# Fitting a minibinder to a phenazine biosynthesis protein

How does a helical binder grip a surface made largely of loops? This site, on a phenazine biosynthesis protein from leotiomyceta, mixes nonpolar side chains, which lend themselves to packing, with polar groups that need hydrogen-bond partners when buried. All structures and outcomes here are computational predictions, not assay results.

Target sequence: MGLELPFVTLDVFAKERFKGNPLAVVTIPKGTHPKPTSQQKQTIAREFNLSETVFVHEDPPGGDDDKGASHGQQHQQQQRHIEIFLPTQEVPFAGHPTIGTAVSLLPQGITTLITKAGPIALAQPAPGTVQAAIPHSVHLHQAQLRSLPSFSPGDLSAVPEIREAELGAPIFNIVDGLTFILVPLASLELLSQVTLSPFKFPLDRLIDAGFTHGFICRLYYVILEEGPGKVVLRSRMIEGTFEDPATGSASCALGSYLALHSGDKRDRTIQYEITQGVEMGRESNILVEVDLKNDVVDQVRLAGTATQVMHGFISL

Starting binder, 65 residues: MEEELRELIRYYLEVFINNVKGFIEYVIDNGLGARRFSQALKNFIRNVEILAKAFEKELRKLLEP

Predicted starting complex, target first:
């Protein structure tokens, strides 16, 4: 009889089932021995075939060696180690998996997730809403798509107004190796005409020297309302020939960019309320909060809700 | 006018071909899991509809007196 691991699935950034961005959260119970291998976890993530699968360890770091210290550290009991897997590889951090996992763990009183990218402190600014500061090292690249010498048919939008916005869009990092082409559109009608594109971006021409050639996508957005301290937006995230229903990192990049380039350089906090995924039928509500201090991004906080959809057990 | 019409037709045919290739590459790279495939197919069909409307719009401009 093999190992059985409990799991839940959630739709992240949604208050309704069947909206938002799906996530699987698999628990590795206290005292599990032997623990699942990296290959077994990767196989489980491939079986779920969601954008990400998270493994939550109930044991503290160091495993079962700490049996005699069960009373010792209250802060350690409020922490969980997590591992985040794509169907194809493990990643050290991802936005919606962090929020979805945090929501699933609220009943257990967990206030910190320990990722391979480090600890993430969790806040609950409203019932059922989790907020986390995310890693950021923002950078605006010098090039734009207009800088490229030529395009193949289909690289850019067939809609002239969208194509012009694509050509002049800023190319912006939220962290090194995670880059978004932030395409502003004038209306929801234009946003509805956004299409998938097989364009393979030439990173050697688009990314400034000294930065990692990593992930790059287009995030299209419309500003619906702009006031002091709060901006309301609609967005779509196009990852080649795939559209992601809710992209926390892209939303954080957009908020950071808009905050830095708002023309108002005062120290302040700006809230970005971003609705993504509407056109694909998976409406998602993403909250981003950006602190500006001394003309730079001081903190970026990602927030949202999640709704549980399924629960069960994975047999190994 | 004739040359402009031919160039417009060639451009949109290449856009369509490149979109078909991109969809096929996506299916090959990501497998055929029913949920992800169904969503990718719906997105592709929507792209074709948008492309057809864009082409019609450009044709109307070219034929405008």
């Amino acid at each position: 009889m093999g190992l059985e691991l409990p799991f839940v699935t959630l739709d992240v950034f949604a208050k309704e089932r069947f909206k938002g961005n799906p996530l699987a959260v698999v628990t590795i119970p206290k005292g599990t021995h032997p623990k699942p291998t990296s290959q077994q976890k990767q196989t489980i993530a491939r079986e779920f075939n969601l954008s990400e699968t998270v493994f939550v360890h109930e044991d503290p770091p160091g495993g079962d060696d700490d049996k005699g210290a069960s009373h010792g550290q209250q802060h350690q009991q409020q922490q969980r180690h997590i591992e985040i897997f794509l169907p194809t590889q493990e990643v050290p951090f991802a936005g919606h998996p962090t929020i979805g996992t945090a929501v699933s763990l609220l009943p257990q009183g967990i206030t910190t997730l320990i990722t391979k990218a480090g600890p993430i402190a969790l806040a609950q600014p409203a019932p059922g809403t989790v907020q986390a500061a995310i890693p950021h090292s923002v950078h605006l690249h010098q090039a734009q798509l207009r800088s490229l010498p030529s395009f193949s048919p289909g690289d850019l939008s067939a809609v002239p107004e969208i194509r012009e916005a694509e050509l002049g869009a800023p190319i912006f990092n939220i962290v090194d190796g995670l880059t978004f082409i932030l395409v502003p559109l004038a209306s929801l009608e234009l946003l509805s005409q956004v299409t998938l594109s097989p364009f393979k971006f030439p990173l050697d021409r688009l990314i400034d020297a000294g930065f990692t050639h990593g992930f790059i996508c287009r995030l299209y957005y419309v500003i619906l309302e702009e006031g002091p301290g709060k901006v309301v937006l609609r967005s779509r995230m196009i990852e080649g020939t795939f559209e992601d229903p809710a992209t926390g990192s892209a939303s954080c990049a957009l908020g950071s960019y808009l905050a830095l380039h708002s023309g108002d350089k005062r120290d302040r906090t700006i809230q970005y309320e971003i609705t993504q995924g509407v056109e694909m039928g998976r409406e998602s509500n993403i909250l981003v909060e950006v602190d500006l201090k001394n003309d730079v991004v001081d903190q970026v906080r990602l927030a949202g809700t999640a709704t549980q959809v399924m629960h069960g057990f994975i047999s190994l | 006018m004739e040359e402009e019409l031919r160039e417009l037709i060639r451009y949109y045919l290449e856009v369509f071909i490149n979109n078909v290739k991109g969809f096929i590459e996506y299916v090959i790279d990501n497998g055929l899991g029913a949920r992800r495939f169904s969503q990718a197919l719906k997105n592709f069909i929507r792209n074709v509809e948008i492309l057809a409307k864009a082409f019609e719009k450009e044709l109307r401009k070219l034929l405008e007196p």

Every mutation is in the binder, and each trial is built on and compared with the best design so far. The starting design has no reliably predicted binding mode.

## The two helices and their connecting loop

Q: In trial 1, would phenylalanine in place of Ala40 change predicted binding?

A: Yes, it strengthens it, and Phe40 is kept. The binder now adopts a credible pose, yet the new ring, on helix 2, makes no consistent contact with the target. The contacts do not explain the gain.

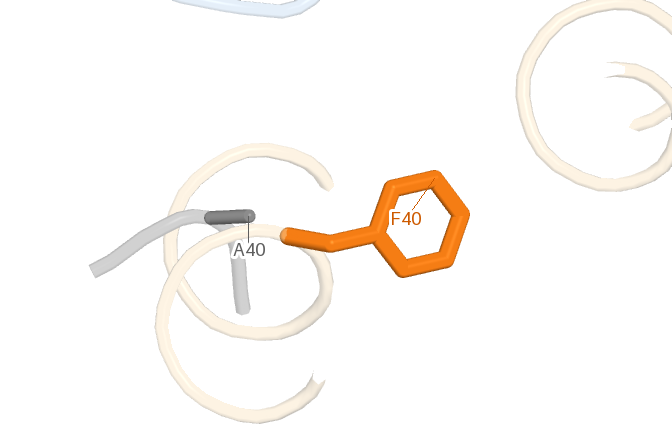
Phenylalanine in place of Ala40, with no target residue near enough to draw; close-ups show old side chains in gray, new ones in orange and target residues in blue. The close-ups each come from a single predicted structure, whose polar contacts are dashed; the text goes by what most predictions agree on, which may be fewer bonds.

Q: Suppose trial 2 puts asparagine in place of Tyr11, phenylalanine in place of Arg36 and glycine in place of Ala54. Is that an upgrade?

A: No, it is a large predicted downgrade, and all are discarded. Beforehand, Tyr11 on helix 1 packs against the target's Pro153 and hydrogen-bonds to its Arg163. Arg36 in the loop rests on the target's Phe242, and Ala54 on helix 2 meets its Val159. Afterward, no dependable pose remains. Asparagine has less reach than tyrosine, and glycine tends to destabilize helices, but no single mutation can be blamed.

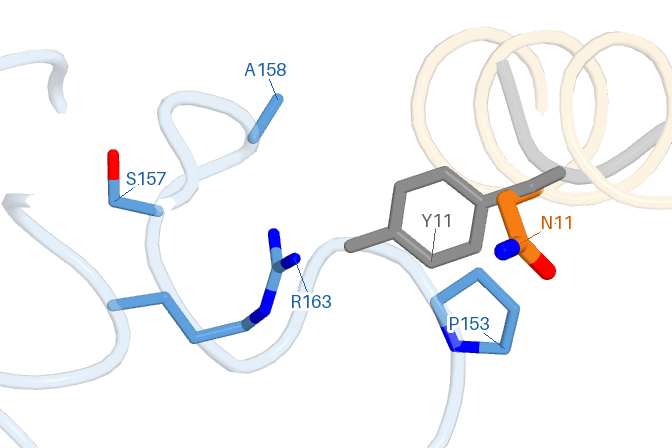
Asparagine in place of Tyr11, overlaid on the earlier pose, with target Pro153, Ser157, Ala158 and Arg163.

Q: In trial 3, is it true that arginine in place of Tyr26 leaves binding unaffected?

A: No, predicted binding drops sharply, so Tyr26 stays. This helix 1 tyrosine only grazes the target's Thr241, yet with arginine the binder has no reliable placement. The ring may support the binder's own fold, though that is an inference.

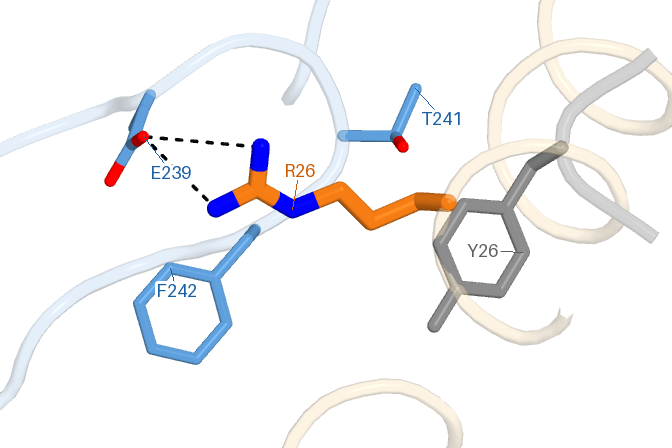
Arginine in place of Tyr26, with target Glu239, Thr241 and Phe242.

Q: True or false for trial 4: glutamine in place of Lys61 favors binding.

A: False; it is predicted to disfavor binding strongly, and Lys61 stays. Near the end of helix 2, the lysine brushes the target's Glu161, whereas the glutamine variant has no trustworthy pose. Lost charge attraction could contribute, but such a faint contact hardly explains so large a fall.

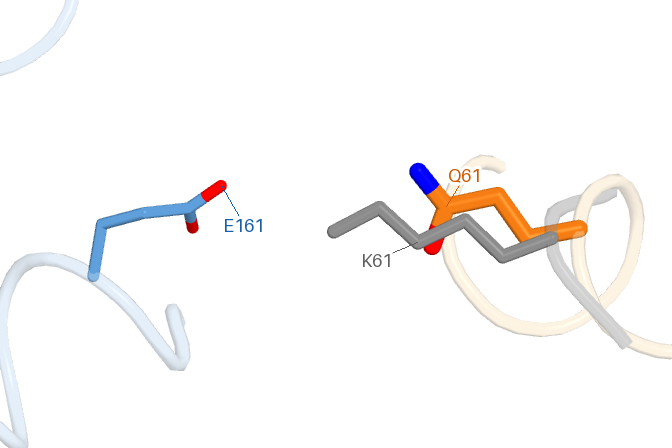
Glutamine in place of Lys61, overlaid on the earlier pose, with target Glu161.

## Packing along the helix faces

Q: In trial 5, is the variant with threonine in place of Ala54 worse at binding?

A: No, it is predicted to be better, and Thr54 carries forward. Both residues pack against the target's Val159. Threonine's small, branched side chain may fill that space more snugly.

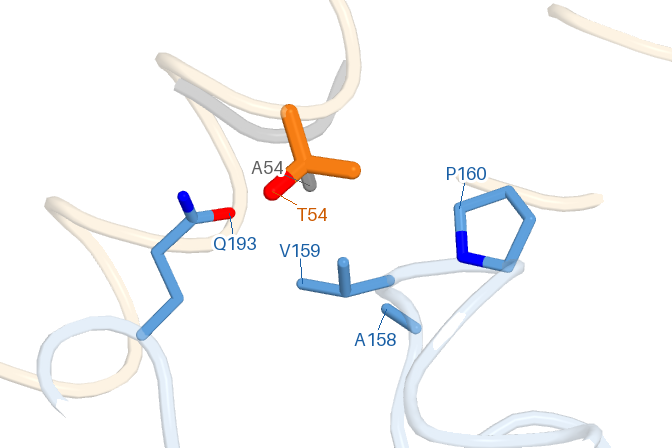
Threonine in place of Ala54, with target Ala158, Val159, Pro160 and Gln193.

Q: In trial 6, would methionine in place of Gly22 be expected to raise or lower binding?

A: Raise it, most likely, and Met22 is adopted. Glycine makes no lasting contact from helix 1, while methionine reaches the target's Pro198 and Thr241. Its flexible, nonpolar chain plausibly fills a gap. Elsewhere, the binder's Phe40 gains packing on the target's Leu196, and Tyr26 loses packing on the target's Phe242.

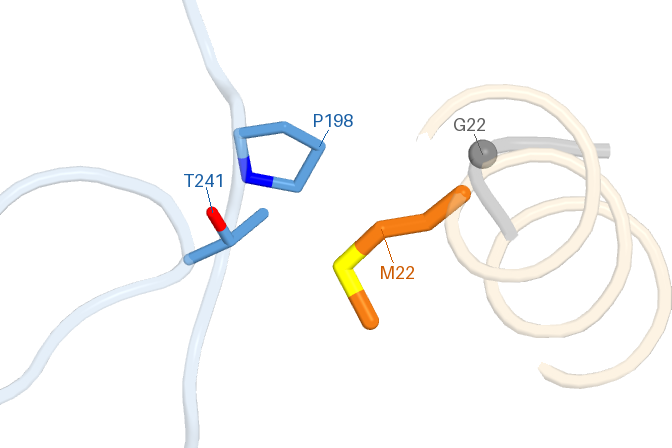
Methionine in place of Gly22, with target Pro198 and Thr241.

Q: In trial 7, would methionine in place of Asn43, together with valine in place of Ile50, make the binder bind any differently?

A: Yes, more strongly in the prediction, and both are kept. These helix 2 positions retain their target partners: Leu196 for position 43, and Gln193 and Thr195 for position 50. Methionine is a less polar neighbor for leucine, and valine trims bulk, but the contacts do not reveal which matters.

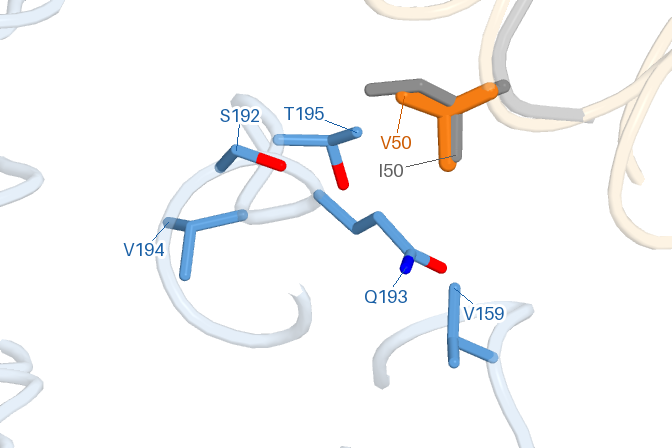
Valine in place of Ile50, with target Val159, Ser192, Gln193, Val194 and Thr195.

Q: Suppose trial 8 puts phenylalanine in place of Glu14. Would that be an upgrade?

A: No, the predicted result is more of a wash, so Glu14 stays. Either side chain packs from helix 1 against the target's Pro153, and the variant adds a contact between the binder's Met43 and the target's Thr195. Aromatic rings often suit proline, but glutamate's carbon chain seems sufficient here.

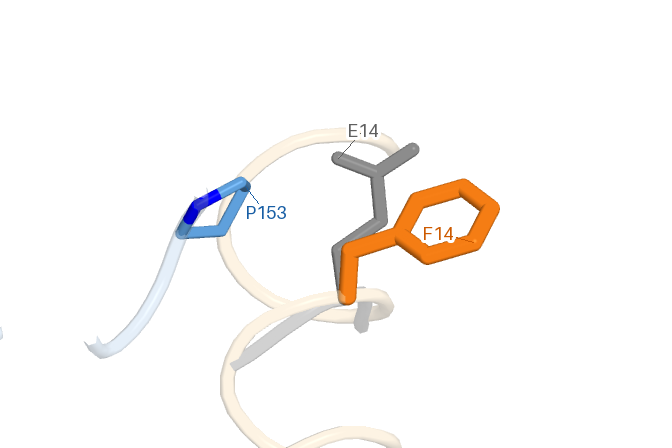
Phenylalanine in place of Glu14, with target Pro153.

## The target's backbone and neighboring side chains

Q: Trial 9 puts threonine in place of Ile9, glycine in place of Met43 and histidine in place of Arg46. Is it true that binding is unaffected?

A: No, predicted binding rises, and all three carry forward. On helix 2, Arg46 hydrogen-bonds to the backbone of the target's Ser192; histidine keeps that link and also bonds to the backbone of Val194. Position 9, on helix 1, has no stable target contact before or after. Gly43 only skims the target's Leu196, where methionine packed, and the binder's Met22 loses contact with that leucine too. Histidine's bonding may outweigh the lost packing, but it is not tested alone.

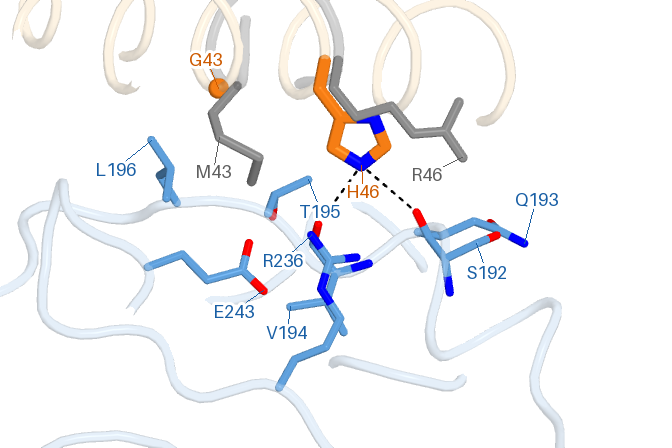
Histidine in place of Arg46 and glycine in place of Met43, with target Ser192 through Leu196, Arg236 and Glu243.

Q: True or false for trial 10: glutamate in place of Tyr11, with methionine in place of Arg35, favors binding.

A: False; the pair is predicted to disfavor binding and is dropped. Glu11 keeps neither tyrosine's packing on the target's Pro153 nor its hydrogen bond to Arg163, despite carrying the opposite charge to that arginine. In the binder's loop, Met35 still packs on the target's Asn49 but cannot reproduce arginine's hydrogen bond. The binder's Tyr12 also loses packing on the target's Ala158. Either mutation could be responsible.

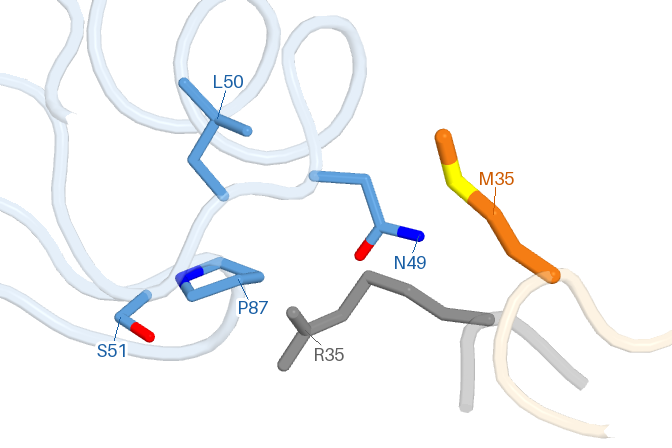
Methionine in place of Arg35, with target Asn49, Leu50, Ser51 and Pro87.

Q: In trial 11, is the variant with leucine in place of Asn47 worse at binding?

A: Yes, it is predicted to be worse, so Asn47 stays. From helix 2, asparagine packs on the target's Thr195 and Leu196 and hydrogen-bonds to the Leu196 backbone. Leucine retains only the Thr195 contact, which the binder's His46 now makes too. Leucine is similar in size but has no amide, so the backbone probably loses a needed polar partner.

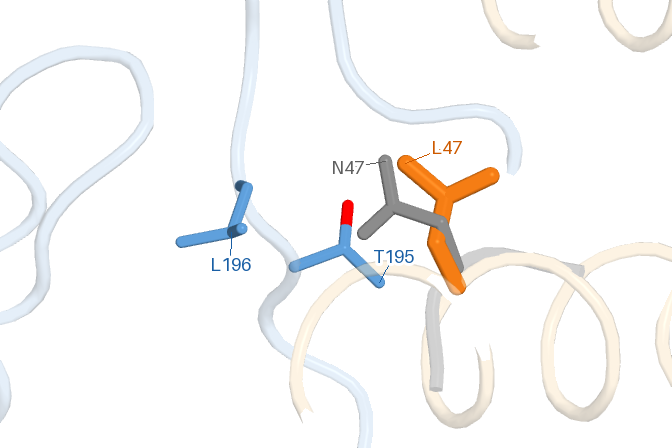
Leucine in place of Asn47, with target Thr195 and Leu196.

## Around the target's Ala158 and Thr241

Q: In trial 12, would isoleucine in place of Tyr12 and isoleucine in place of Arg36 be expected to raise or lower binding?

A: Lower it, most likely, and neither is kept. Tyr12, on helix 1, packs against the target's Ala158 and hydrogen-bonds to its backbone, while Arg36 lies against the target's Phe242. Neither isoleucine maintains a target contact, perhaps for lack of reach. The binder's Tyr11 picks up Ala158, but its Glu58 loses the target's Pro160. The two mutations' effects cannot be separated.

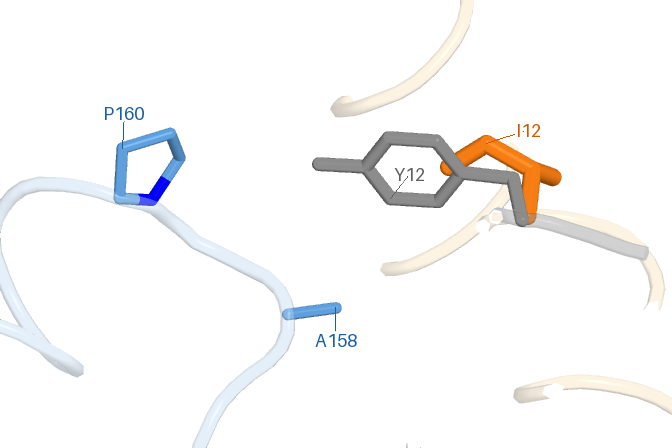
Isoleucine in place of Tyr12, with target Ala158 and Pro160.

Q: In trial 13, would leucine in place of Tyr12 and valine in place of Glu14 change binding?

A: Yes, it is predicted to weaken, and both are set aside. Val14 preserves the packing on the target's Pro153, but Leu12, like isoleucine, loses both the packing and the hydrogen bond at Ala158. That points toward tyrosine's long ring and hydroxyl, although position 12 is never changed alone.

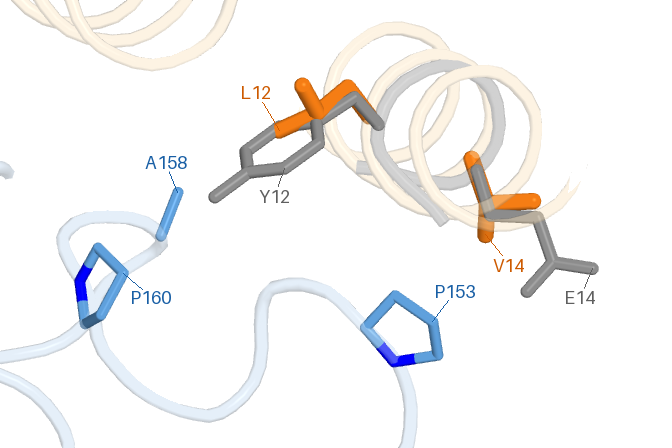
Leucine in place of Tyr12 and valine in place of Glu14, with target Pro153, Ala158 and Pro160.

Q: Suppose trial 14 puts glutamine in place of Phe40. Is that an upgrade?

A: No, it is a large predicted downgrade, and Phe40 stays. The ring by now packs against the target's Leu196 and Thr241. Glutamine trades this for a hydrogen bond to the Thr241 backbone, while the binder's Met22 gains contact with the target's Ser197. Since alanine also fares worse than phenylalanine, this position seems to need nonpolar bulk.

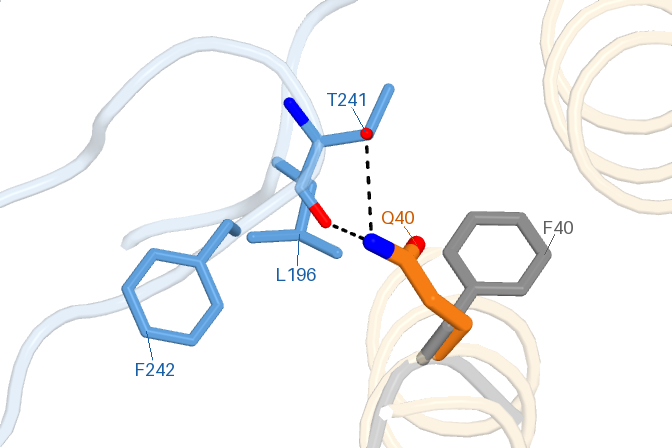
Glutamine in place of Phe40, with target Leu196, Thr241 and Phe242.

## The whole interface

The best design overall comes from trial 9 and carries Thr9, Met22, Phe40, Gly43, His46, Val50 and Thr54. It is predicted to bind far better than the start, with a confidently modelled interface.

Final binder: MEEELRELTRYYLEVFINNVKMFIEYVIDNGLGARRFSQFLKGFIHNVEVLAKTFEKELRKLLEP

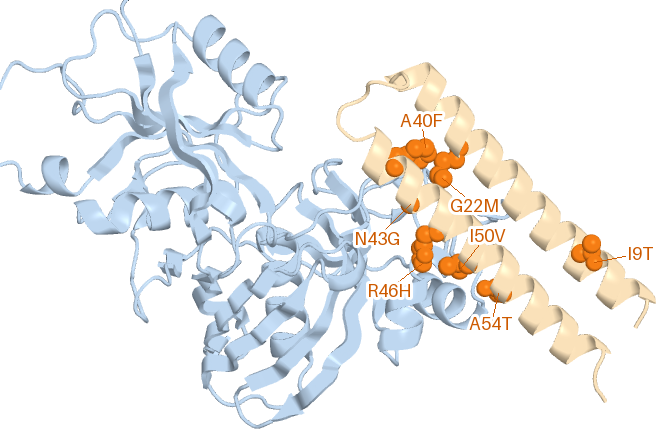
The final complex, with the target pale blue, the binder pale orange and side chains that differ from the start as orange spheres.

The predictions favor nonpolar bulk near the target's Leu196, Pro198 and Thr241, supplied by the binder's Phe40 and Met22. They also favor polar partners for the target's backbone: Asn47 for Leu196 and, less certainly, His46 for Ser192 and Val194. Modest branched side chains suit binder positions 50 and 54.

On helix 1, the favored design keeps Tyr11 and Tyr12 for combined packing and hydrogen bonding at the target's Pro153, Arg163 and Ala158. The binder's Val15 and Asn18 also engage Pro153, where position 14 accepts glutamate or phenylalanine. Binder Arg35 meets the target's Asn49, Arg36 and Gln39 meet its Phe242, and Glu58 meets its Pro160.

The predictions argue against a small or polar residue at binder position 40, leucine at 47 and, more tentatively, shorter replacements for Tyr11 and Tyr12. They also caution against assuming that faint contacts are expendable: replacing Tyr26 or Lys61 sharply lowers predicted binding in the early design where each is tested.